User: The target is the lysozyme inhibitor LprI-like N-terminal domain-containing protein from Lysobacter.

Target sequence: MTRPSYDHCLEQTEGVTPAIQECVDTEYEYQDKRLNDAYKALLTKLPQERHDGLREQQRAWIKKRDADCDTGPEPGQGQTLEANACLVDMTAARAGELEAMLAGA

Starting nanobody: DVQLVESGGGLVQPGGSLRLSCAASGRTYNIYAIGWFRQAPGKAREFVVAISRSGYTYDAVSLEGRFTISRDNAKNTVYLQINSLRPEDTAVYYCASSPDKKAPSVEYEDQFKYWGQGTLVTVSS

Here is the predicted structure of the unmutated complex.
């Protein structure tokens, strides 16, 4: 789940592309940190024999995210913004999944 | 394009320390993260540490915090401090950079686009 501050940032841009990109960049950095903190905590808590499975799941998720958010060749500005927002949304969702796994561990 | 040049490798004794440097040039504003991987003879290349544009650090759980990454933005240079060196740390150390916004987990080498030539670290008595 993305932060309310992300929605607030987007509302203040009034559709100006560089301002939108800054909001997206800021939220992506937060969600990426959140995801990797949860992933690292899971590796610490899970027994060693579970680590390879988790790594494989994460690698598969990265490939799926990159494919789902792919712009294809020669994207325009709008397509680039959509792809970057897609990366934010998928990273936030995966962070939540990993946090739920951590809570159940 | 981004160019990465590692330096600082060499021969050290067990228990010693070493500082590696990675100088970045070219289109450095397109980098999300710069990190270090290493490859020991006969082994797969493995993640060591990385640092993002915002300063967040990523480190491999298996290395138990003996590896510290830092950056000097004025010099476009990232440093790897290796402490309490062990013979198993013997490897070629590679600097690598990930493109902007493609790598939520920088532990995976396929998320890195530009790579340096590597610098050899040998730990022996």
């Amino acid at each position: 789940m993305t932060r309310p501050s992300y929605d607030h940032c987007l509302e203040q841009t009034e559709g100006v592309t560089p301002a939108i990109q800054e909001c997206v960049d800021t939220e992506y950095e937060y969600q990426d940190k959140r995801l990797n903190d949860a992933y690292k905590a899971l590796l610490t808590k899970l027994p060693q024999e579970r680590h390879d499975g988790l790594r494989e799941q994460q690698r598969a998720w990265i490939k799926k995210r990159d494919a789902d958010c792919d712009t294809g060749p020669e994207p325009g500005q709008g397509q680039t913004l959509e792809a970057n927002a897609c990366l934010v949304d998928m990273t936030a969702a995966r962070a939540g999944e990993l946090e739920a796994m951590l809570a159940g561990a | 394009d981004v160019q990465l040049v590692e330096s600082g490798g060499g021969l050290v004794q067990p228990g010693g320390s070493l500082r590696l440097s990675c100088a970045a040039s070219g289109r450095t504003y397109n980098i999300y993260a710069i990190g270090w991987f290493r490859q020991a003879p006969g082994k797969a290349r493995e993640f060591v540490v990385a640092i993002s544009r915002s300063g967040y650090t990523y480190d491999a759980v298996s290395l138990e915090g003996r590896f510290t990454i830092s950056r000097d933005n004025a010099k476009n240079t990232v440093y790897l401090q290796i402490n309490s060196l062990r013979p198993e740390d013997t490897a070629v150390y590679y600097c690598a950079s990930s493109p902007d916004k493609k790598a939520p987990s920088v532990e995976y080498e396929d998320q890195f686009k530009y790579w340096g030539q590597g610098t050899l670290v040998t730990v022996s008595s």

Advisor: All structures and binding outcomes here are predictions about the interface, untested by experiment.

User: With each chain numbered sequentially, what do the binder changes Y32E, S54T, P104T and V106S do together?

Advisor: Predicted binding is reduced. The mutant cannot be placed reliably, so its contacts are unknown. In the starting design, which stays the reference, binder Tyr32 hydrogen-bonds to target Asp32, and binder Pro104 rests against target Trp61, Ile62 and Arg65. A glutamate beside Asp32 could be repelled, but no single change can be blamed.

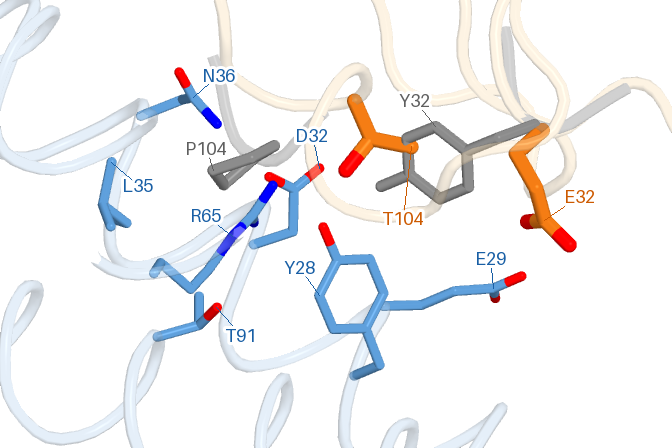
P104T and Y32E are overlaid on the earlier pose near target Tyr28, Asp32 and Asn36, with old side chains gray, new ones orange and target residues blue. In every panel, a dashed line is a polar contact in that particular model; only those that persist from model to model count as bonds in the text.

User: What about S54L with S105Y?

Advisor: Predicted binding is greatly improved, and this mutant becomes the reference. In CDR2, Ser54 only grazes target Glu29, whereas Leu54 lies against target Thr26 and Glu29, with a backbone hydrogen bond to the latter. In CDR3, Tyr105 trades serine's hydrogen bond to target Asn36 for packing against Asn36 and Tyr39. Binder Ser52, Tyr56 and Thr57 also gain contacts. The larger side chains probably cover the helical surface better, though their contributions cannot be separated.

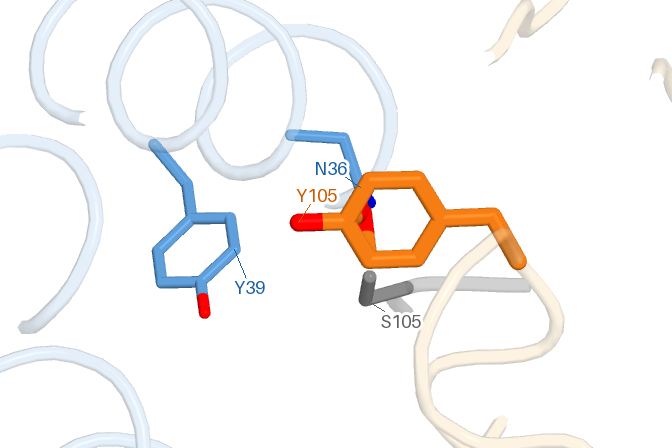
S105Y is shown beside target Asn36 and Tyr39, with the old binder laid onto the new pose.

User: How do L54E and K101N fare?

Advisor: The pair is computed to be unfavorable. Binder Glu54 loses leucine's contact with target Thr26 and brings a negative charge close to target Glu29. In CDR3, Asn101 has no stable partner, whereas Lys101 forms a salt bridge with target Asp25. Both changes plausibly suit this acidic stretch less well.

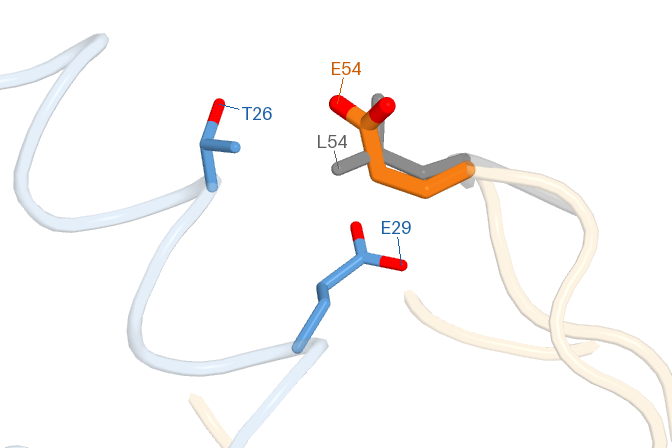
L54E is shown with target Thr26 and Glu29.

User: And Y58T alone?

Advisor: Predicted binding is sharply reduced. Tyr58 in CDR2 hydrogen-bonds to target Asp32 and lays its ring against target Lys33 and Asn36. Threonine only brushes the latter two. It also carries a hydroxyl, but seems too short to deliver it to Asp32 or replace the ring's surface.

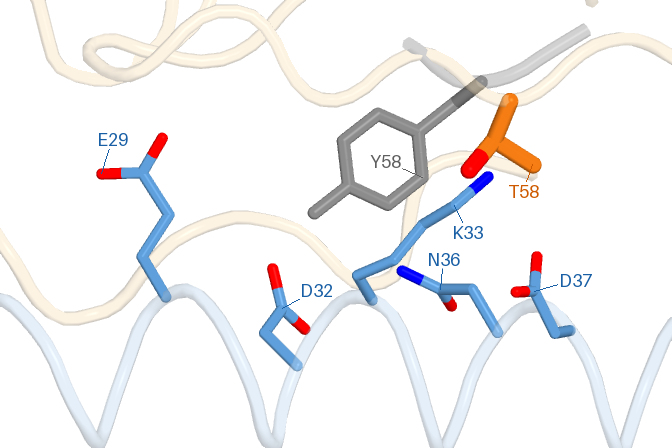
Y58T is shown with target Asp32, Lys33 and Asn36.

User: What happens with Y108F?

Advisor: This change is computed to be favorable and joins the reference. Removing the hydroxyl from this CDR3 residue costs a hydrogen bond to target Tyr39, but the ring still sits against target Gln58, Arg59 and Ile62 and now meets Arg55 too. The ring appears to matter most. A partly buried hydroxyl does not always repay the cost of leaving water.

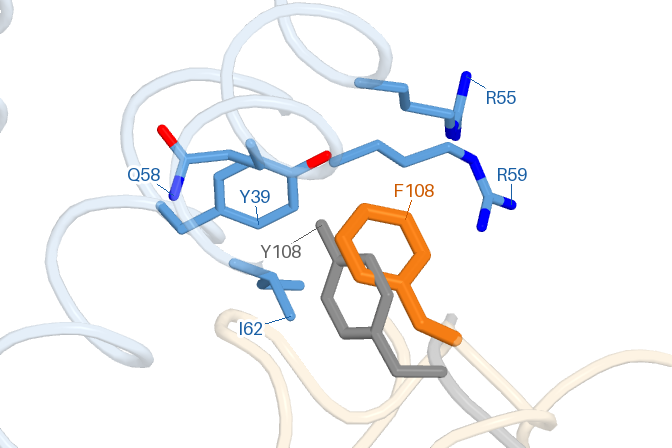
Y108F is shown among target Tyr39, Arg55, Gln58, Arg59 and Ile62.

User: What do S52R and K101V do?

Advisor: Together they are computed to be strongly unfavorable. Arg52 in CDR2 replaces serine's hydrogen bond to target Glu29 with a salt bridge to target Asp32, while binder Val101 settles against target Tyr28 and Leu87. However, binder Tyr58 loses its bond to Asp32, and binder Tyr56 and Thr57 lose contacts too. The bulky arginine may be displacing its neighbors, although it is not tested alone.

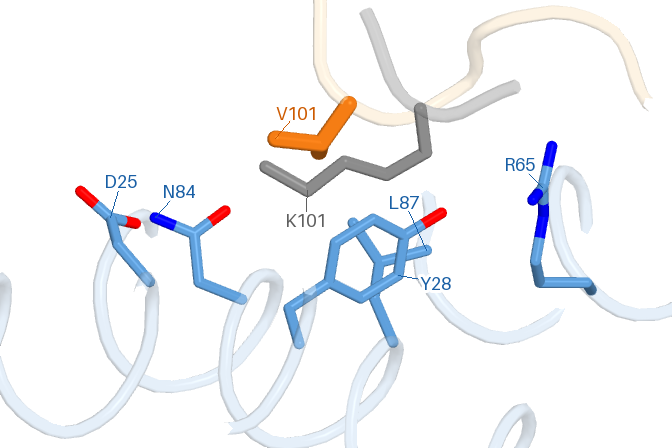
K101V is shown with target Asp25, Tyr28 and Leu87.

User: How does D59S compare?

Advisor: Predicted binding is essentially unchanged, so the reference keeps Asp59 in CDR2. Serine retains the backbone hydrogen bond to target Lys40 and replaces the salt bridge with another hydrogen bond. Elsewhere, binder Lys102 pairs with target Asp66. The charge at position 59 looks dispensable.

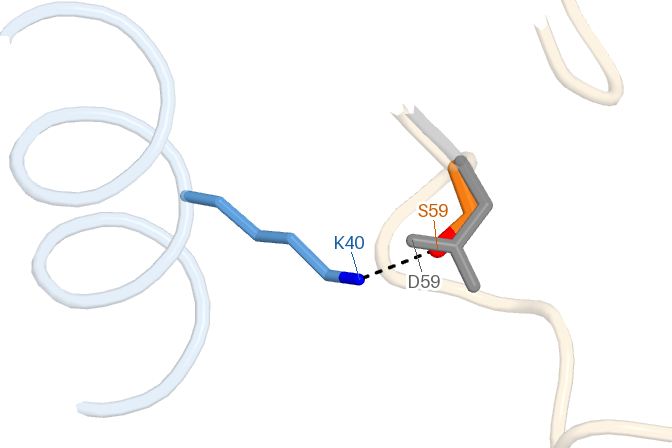
D59S is shown beside target Lys40.

User: What about Y56R, T57Y, Y105D and V106L?

Advisor: Predicted binding is greatly reduced, and no dependable arrangement of the complex emerges. In the reference, binder Tyr56 covers target Glu29, Tyr30 and Lys33, while binder Tyr105 leans on target Tyr39. Replacing both rings with charged groups might undo that packing, but the cause remains unresolved.

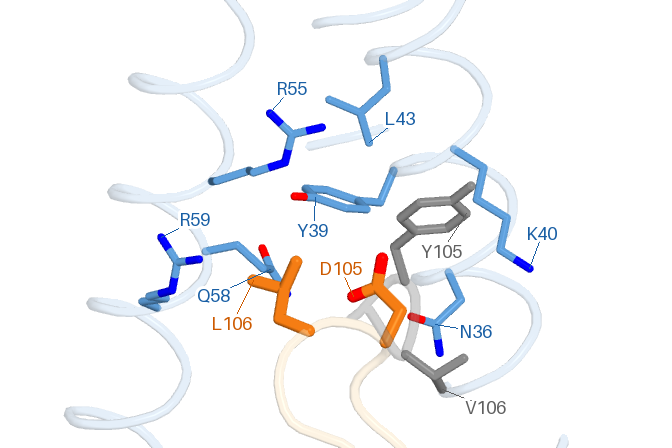
Y105D and V106L are shown near target Asn36, Tyr39 and Lys40.

User: And Y56D by itself?

Advisor: It is computed to be highly unfavorable. Binder Asp56 gains a salt bridge with target Lys33 but gives up the ring's contacts with target Glu29 and Tyr30. Binder Ser52, Leu54 and Thr57 all lose hydrogen bonds. A carboxylate so near Glu29 may unsettle CDR2 by more than the new ion pair is worth.

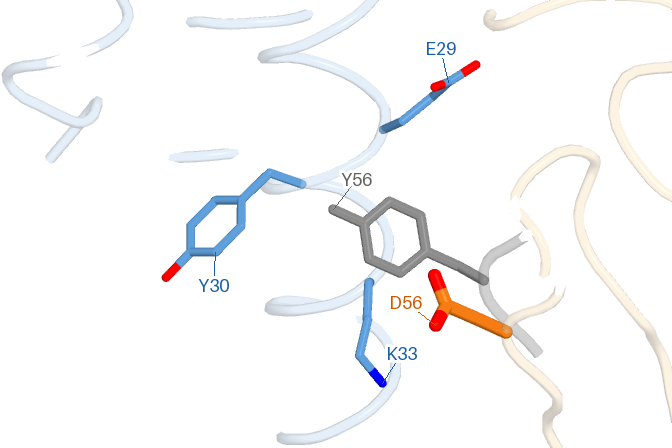
Y56D is shown with target Glu29, Tyr30 and Lys33.

User: What does L54I do?

Advisor: Predicted binding is reduced. Binder Ile54 keeps the contacts with target Glu29 but no longer reaches target Thr26. The two side chains are equal in size, but isoleucine branches nearer the backbone, so shape probably matters here as well as hydrophobicity.

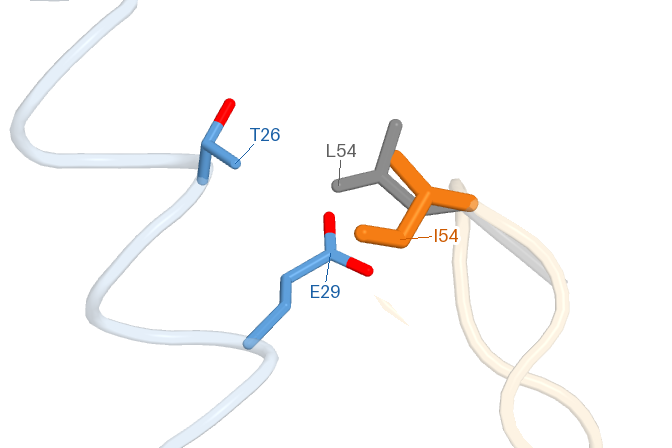
L54I is shown beside target Thr26 and Glu29.

User: How does A103Y fare?

Advisor: The change is computed to be unfavorable. Ala103 in CDR3 has no consistent target contact, and tyrosine merely skims target Tyr28, Asp32 and Arg65. The contacts do not explain the decline, though the ring evidently finds little to grip.

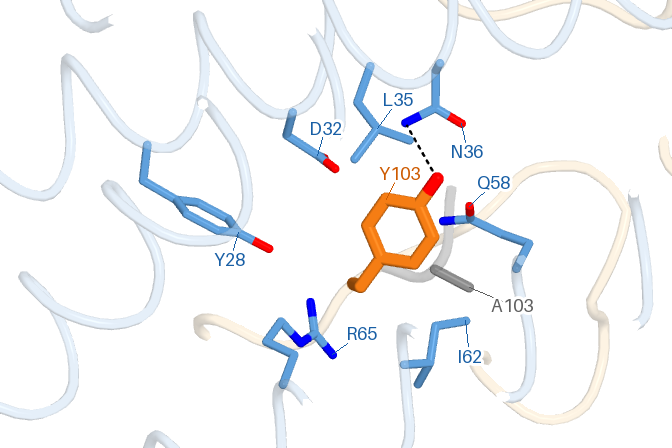
A103Y is shown with target Tyr28, Asp32 and Arg65.

User: What happens with S52A, Y56S, Y105I and V106P?

Advisor: Predicted binding is improved, and all four changes enter the reference. Binder Ala52 exchanges a hydrogen bond for packing against target Glu29. Binder Ser56 bonds to that glutamate through both side chain and backbone, and binder Arg53 and Gly55 add backbone bonds, although Arg53 loses its salt bridge. Smaller side chains may let CDR2 close around the carboxylate.

In CDR3, Ile105 keeps contact with target Tyr39 and extends to Gln58 and Ile62, while binder Pro106 sits more fully against target Asn36 than valine does. Either loop, or both, could account for the gain.

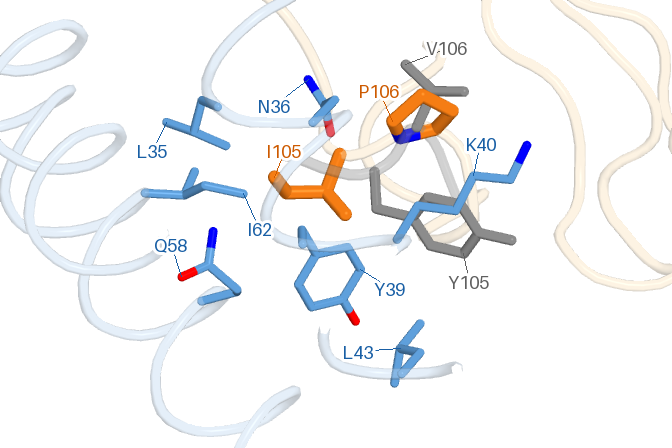
Y105I and V106P are shown with target Asn36, Tyr39, Gln58 and Ile62.

User: What does A103Y do in this reference?

Advisor: Predicted binding is again reduced. Binder Ala103 now nestles against target Tyr28 and Asp32, with backbone hydrogen bonds to target Tyr28 and Arg65. Tyrosine leaves only glancing contacts, and binder Glu107 loses its packing against target Tyr39. A small residue probably lets the backbone approach more closely.

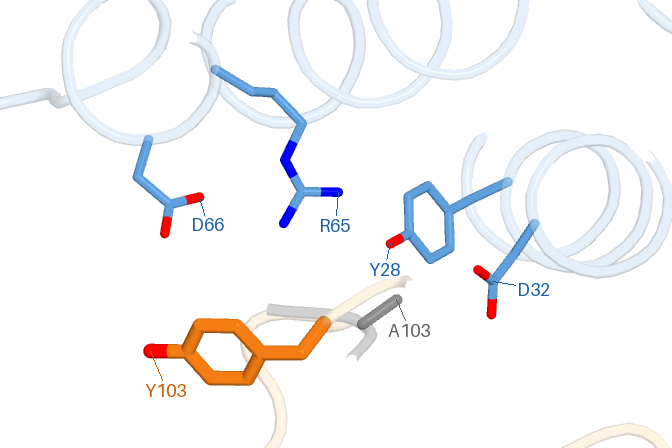
A103Y is shown near target Tyr28, Asp32, Arg65 and Asp66.

User: How about L54M, S56K, Y58F and K101R?

Advisor: This mutant is computed to be strongly unfavorable. In CDR2, Met54 loses target Thr26, Lys56 loses serine's side-chain bond to target Glu29, and Phe58 lacks the hydroxyl that bonds to target Asp32. Binder Arg101 preserves the salt bridge with target Asp25. That points toward the CDR2 changes without singling one out.

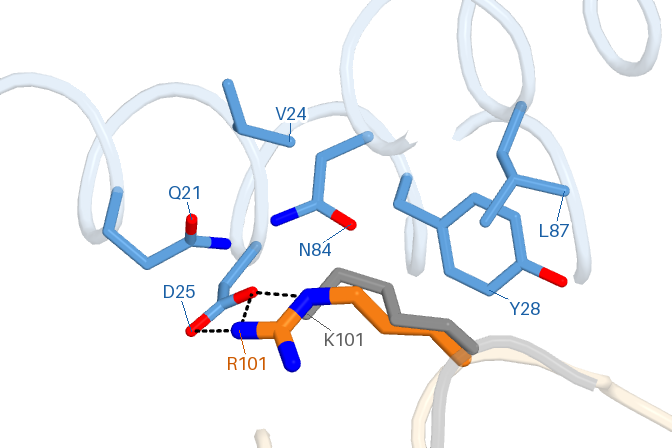
K101R is shown with target Asp25, Tyr28, Asn84 and Leu87.

User: And A52N?

Advisor: Predicted binding is greatly reduced. Binder Ala52 fits against target Glu29, whereas asparagine makes only faint contact with target Glu29 and Asp32. Binder Arg53 and Gly55 lose their backbone bonds to Glu29, and binder Leu54 leaves target Thr26, although Arg53 regains its salt bridge. There seems to be too little room here even for asparagine.

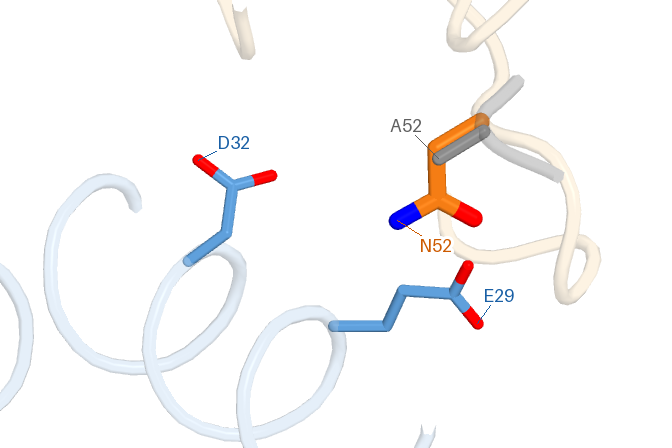
A52N is shown beside target Glu29 and Asp32.

User: What do A52R, S56T, K102L and I105R do?

Advisor: The combination is computed to be very unfavorable, with no trustworthy pose from which to read contacts. Binder Arg52 might crowd the loop around target Glu29, and binder Arg105 puts a charge where isoleucine meets target Tyr39 and Ile62. Both explanations are tentative.

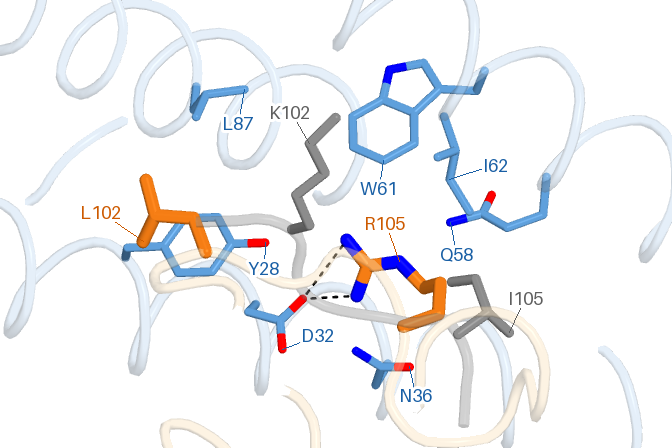
I105R and K102L are shown near target Tyr28, Gln58, Trp61 and Ile62.

User: How does K102R compare?

Advisor: Predicted binding is about unchanged, and the reference keeps Lys102. This CDR3 lysine lightly touches target Tyr28, Arg65 and Asp66. Arginine forms a salt bridge with Asp66, but binder Ile105 loses contact with target Gln58. These effects may cancel, or the ion pair may simply add little.

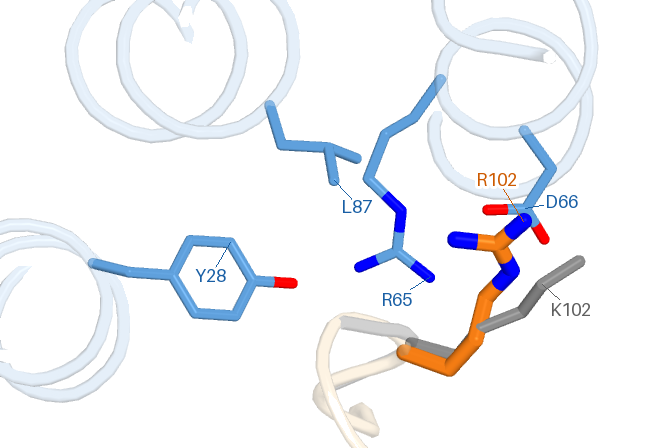
K102R is shown with target Tyr28, Arg65 and Asp66.

User: What about L54I with Y58H?

Advisor: Predicted binding is sharply reduced. Binder Ile54 loses target Thr26 and the backbone bond to target Glu29. Binder His58 retains target Asn36 but neither the bond to Asp32 nor the packing against Lys33. Binder Ala52, Arg53 and Gly55 also lose contacts with Glu29. The drop exceeds that of L54I alone, suggesting that histidine adds a cost, though the references differ.

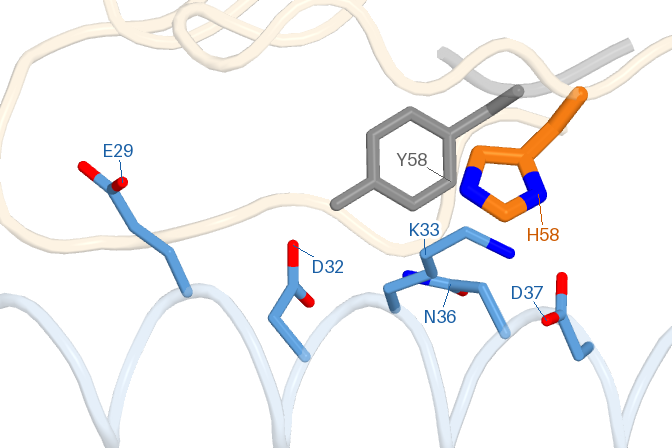
Y58H is shown with target Asp32, Lys33 and Asn36.

User: Which design comes out best overall?

Advisor: It is the reference carrying S52A, S54L, Y56S, S105I, V106P and Y108F. Its predicted binding is greatly improved over the start, and its interface is modelled with confidence.

Final sequence: DVQLVESGGGLVQPGGSLRLSCAASGRTYNIYAIGWFRQAPGKAREFVVAIARLGSTYDAVSLEGRFTISRDNAKNTVYLQINSLRPEDTAVYYCASSPDKKAPIPEFEDQFKYWGQGTLVTVSS

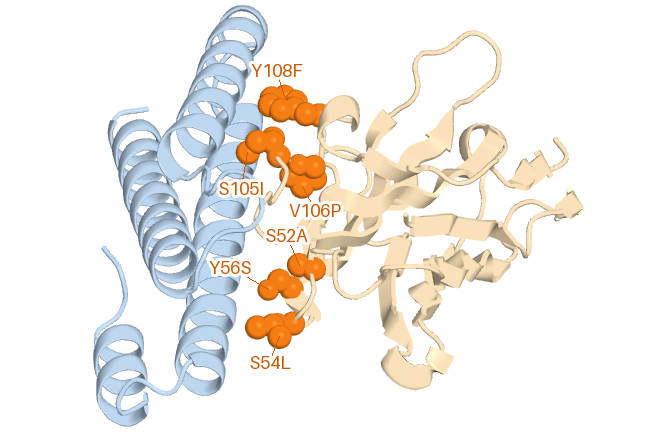
The whole final complex is shown with the target pale blue, the binder pale orange and the side chains that differ from the start as orange spheres.

User: What does this target want from a binder?

Advisor: The predictions favor a CDR2 that surrounds target Glu29 with hydrogen bonds, many from the backbone. That goes with a small residue at binder position 52, leucine at 54 to reach target Thor26, and a neutral residue such as serine at 56. Binder position 58 favors tyrosine, which offers a ring to target Lys33 and Asn36 and a hydroxyl to target Asp32.

In CDR3, the favored design has a positive charge at 101 beside target Asp25, a small alanine at 103, and proline at 106 against target Asn36. Nonpolar binder Ile105 and Phe108 cover the patch around target Tyr39, Gln58 and Ile62. Support for positions 101, 105 and 106 comes only from combined changes.

The predictions disfavor bulk at binder positions 52 and 103, acidic residues at 54 and 56, isoleucine at 54 and shorter side chains at 58. Mutants that add a salt bridge show no computed gain here, so the predictions favor preserving close fit and backbone hydrogen bonds over adding ion pairs.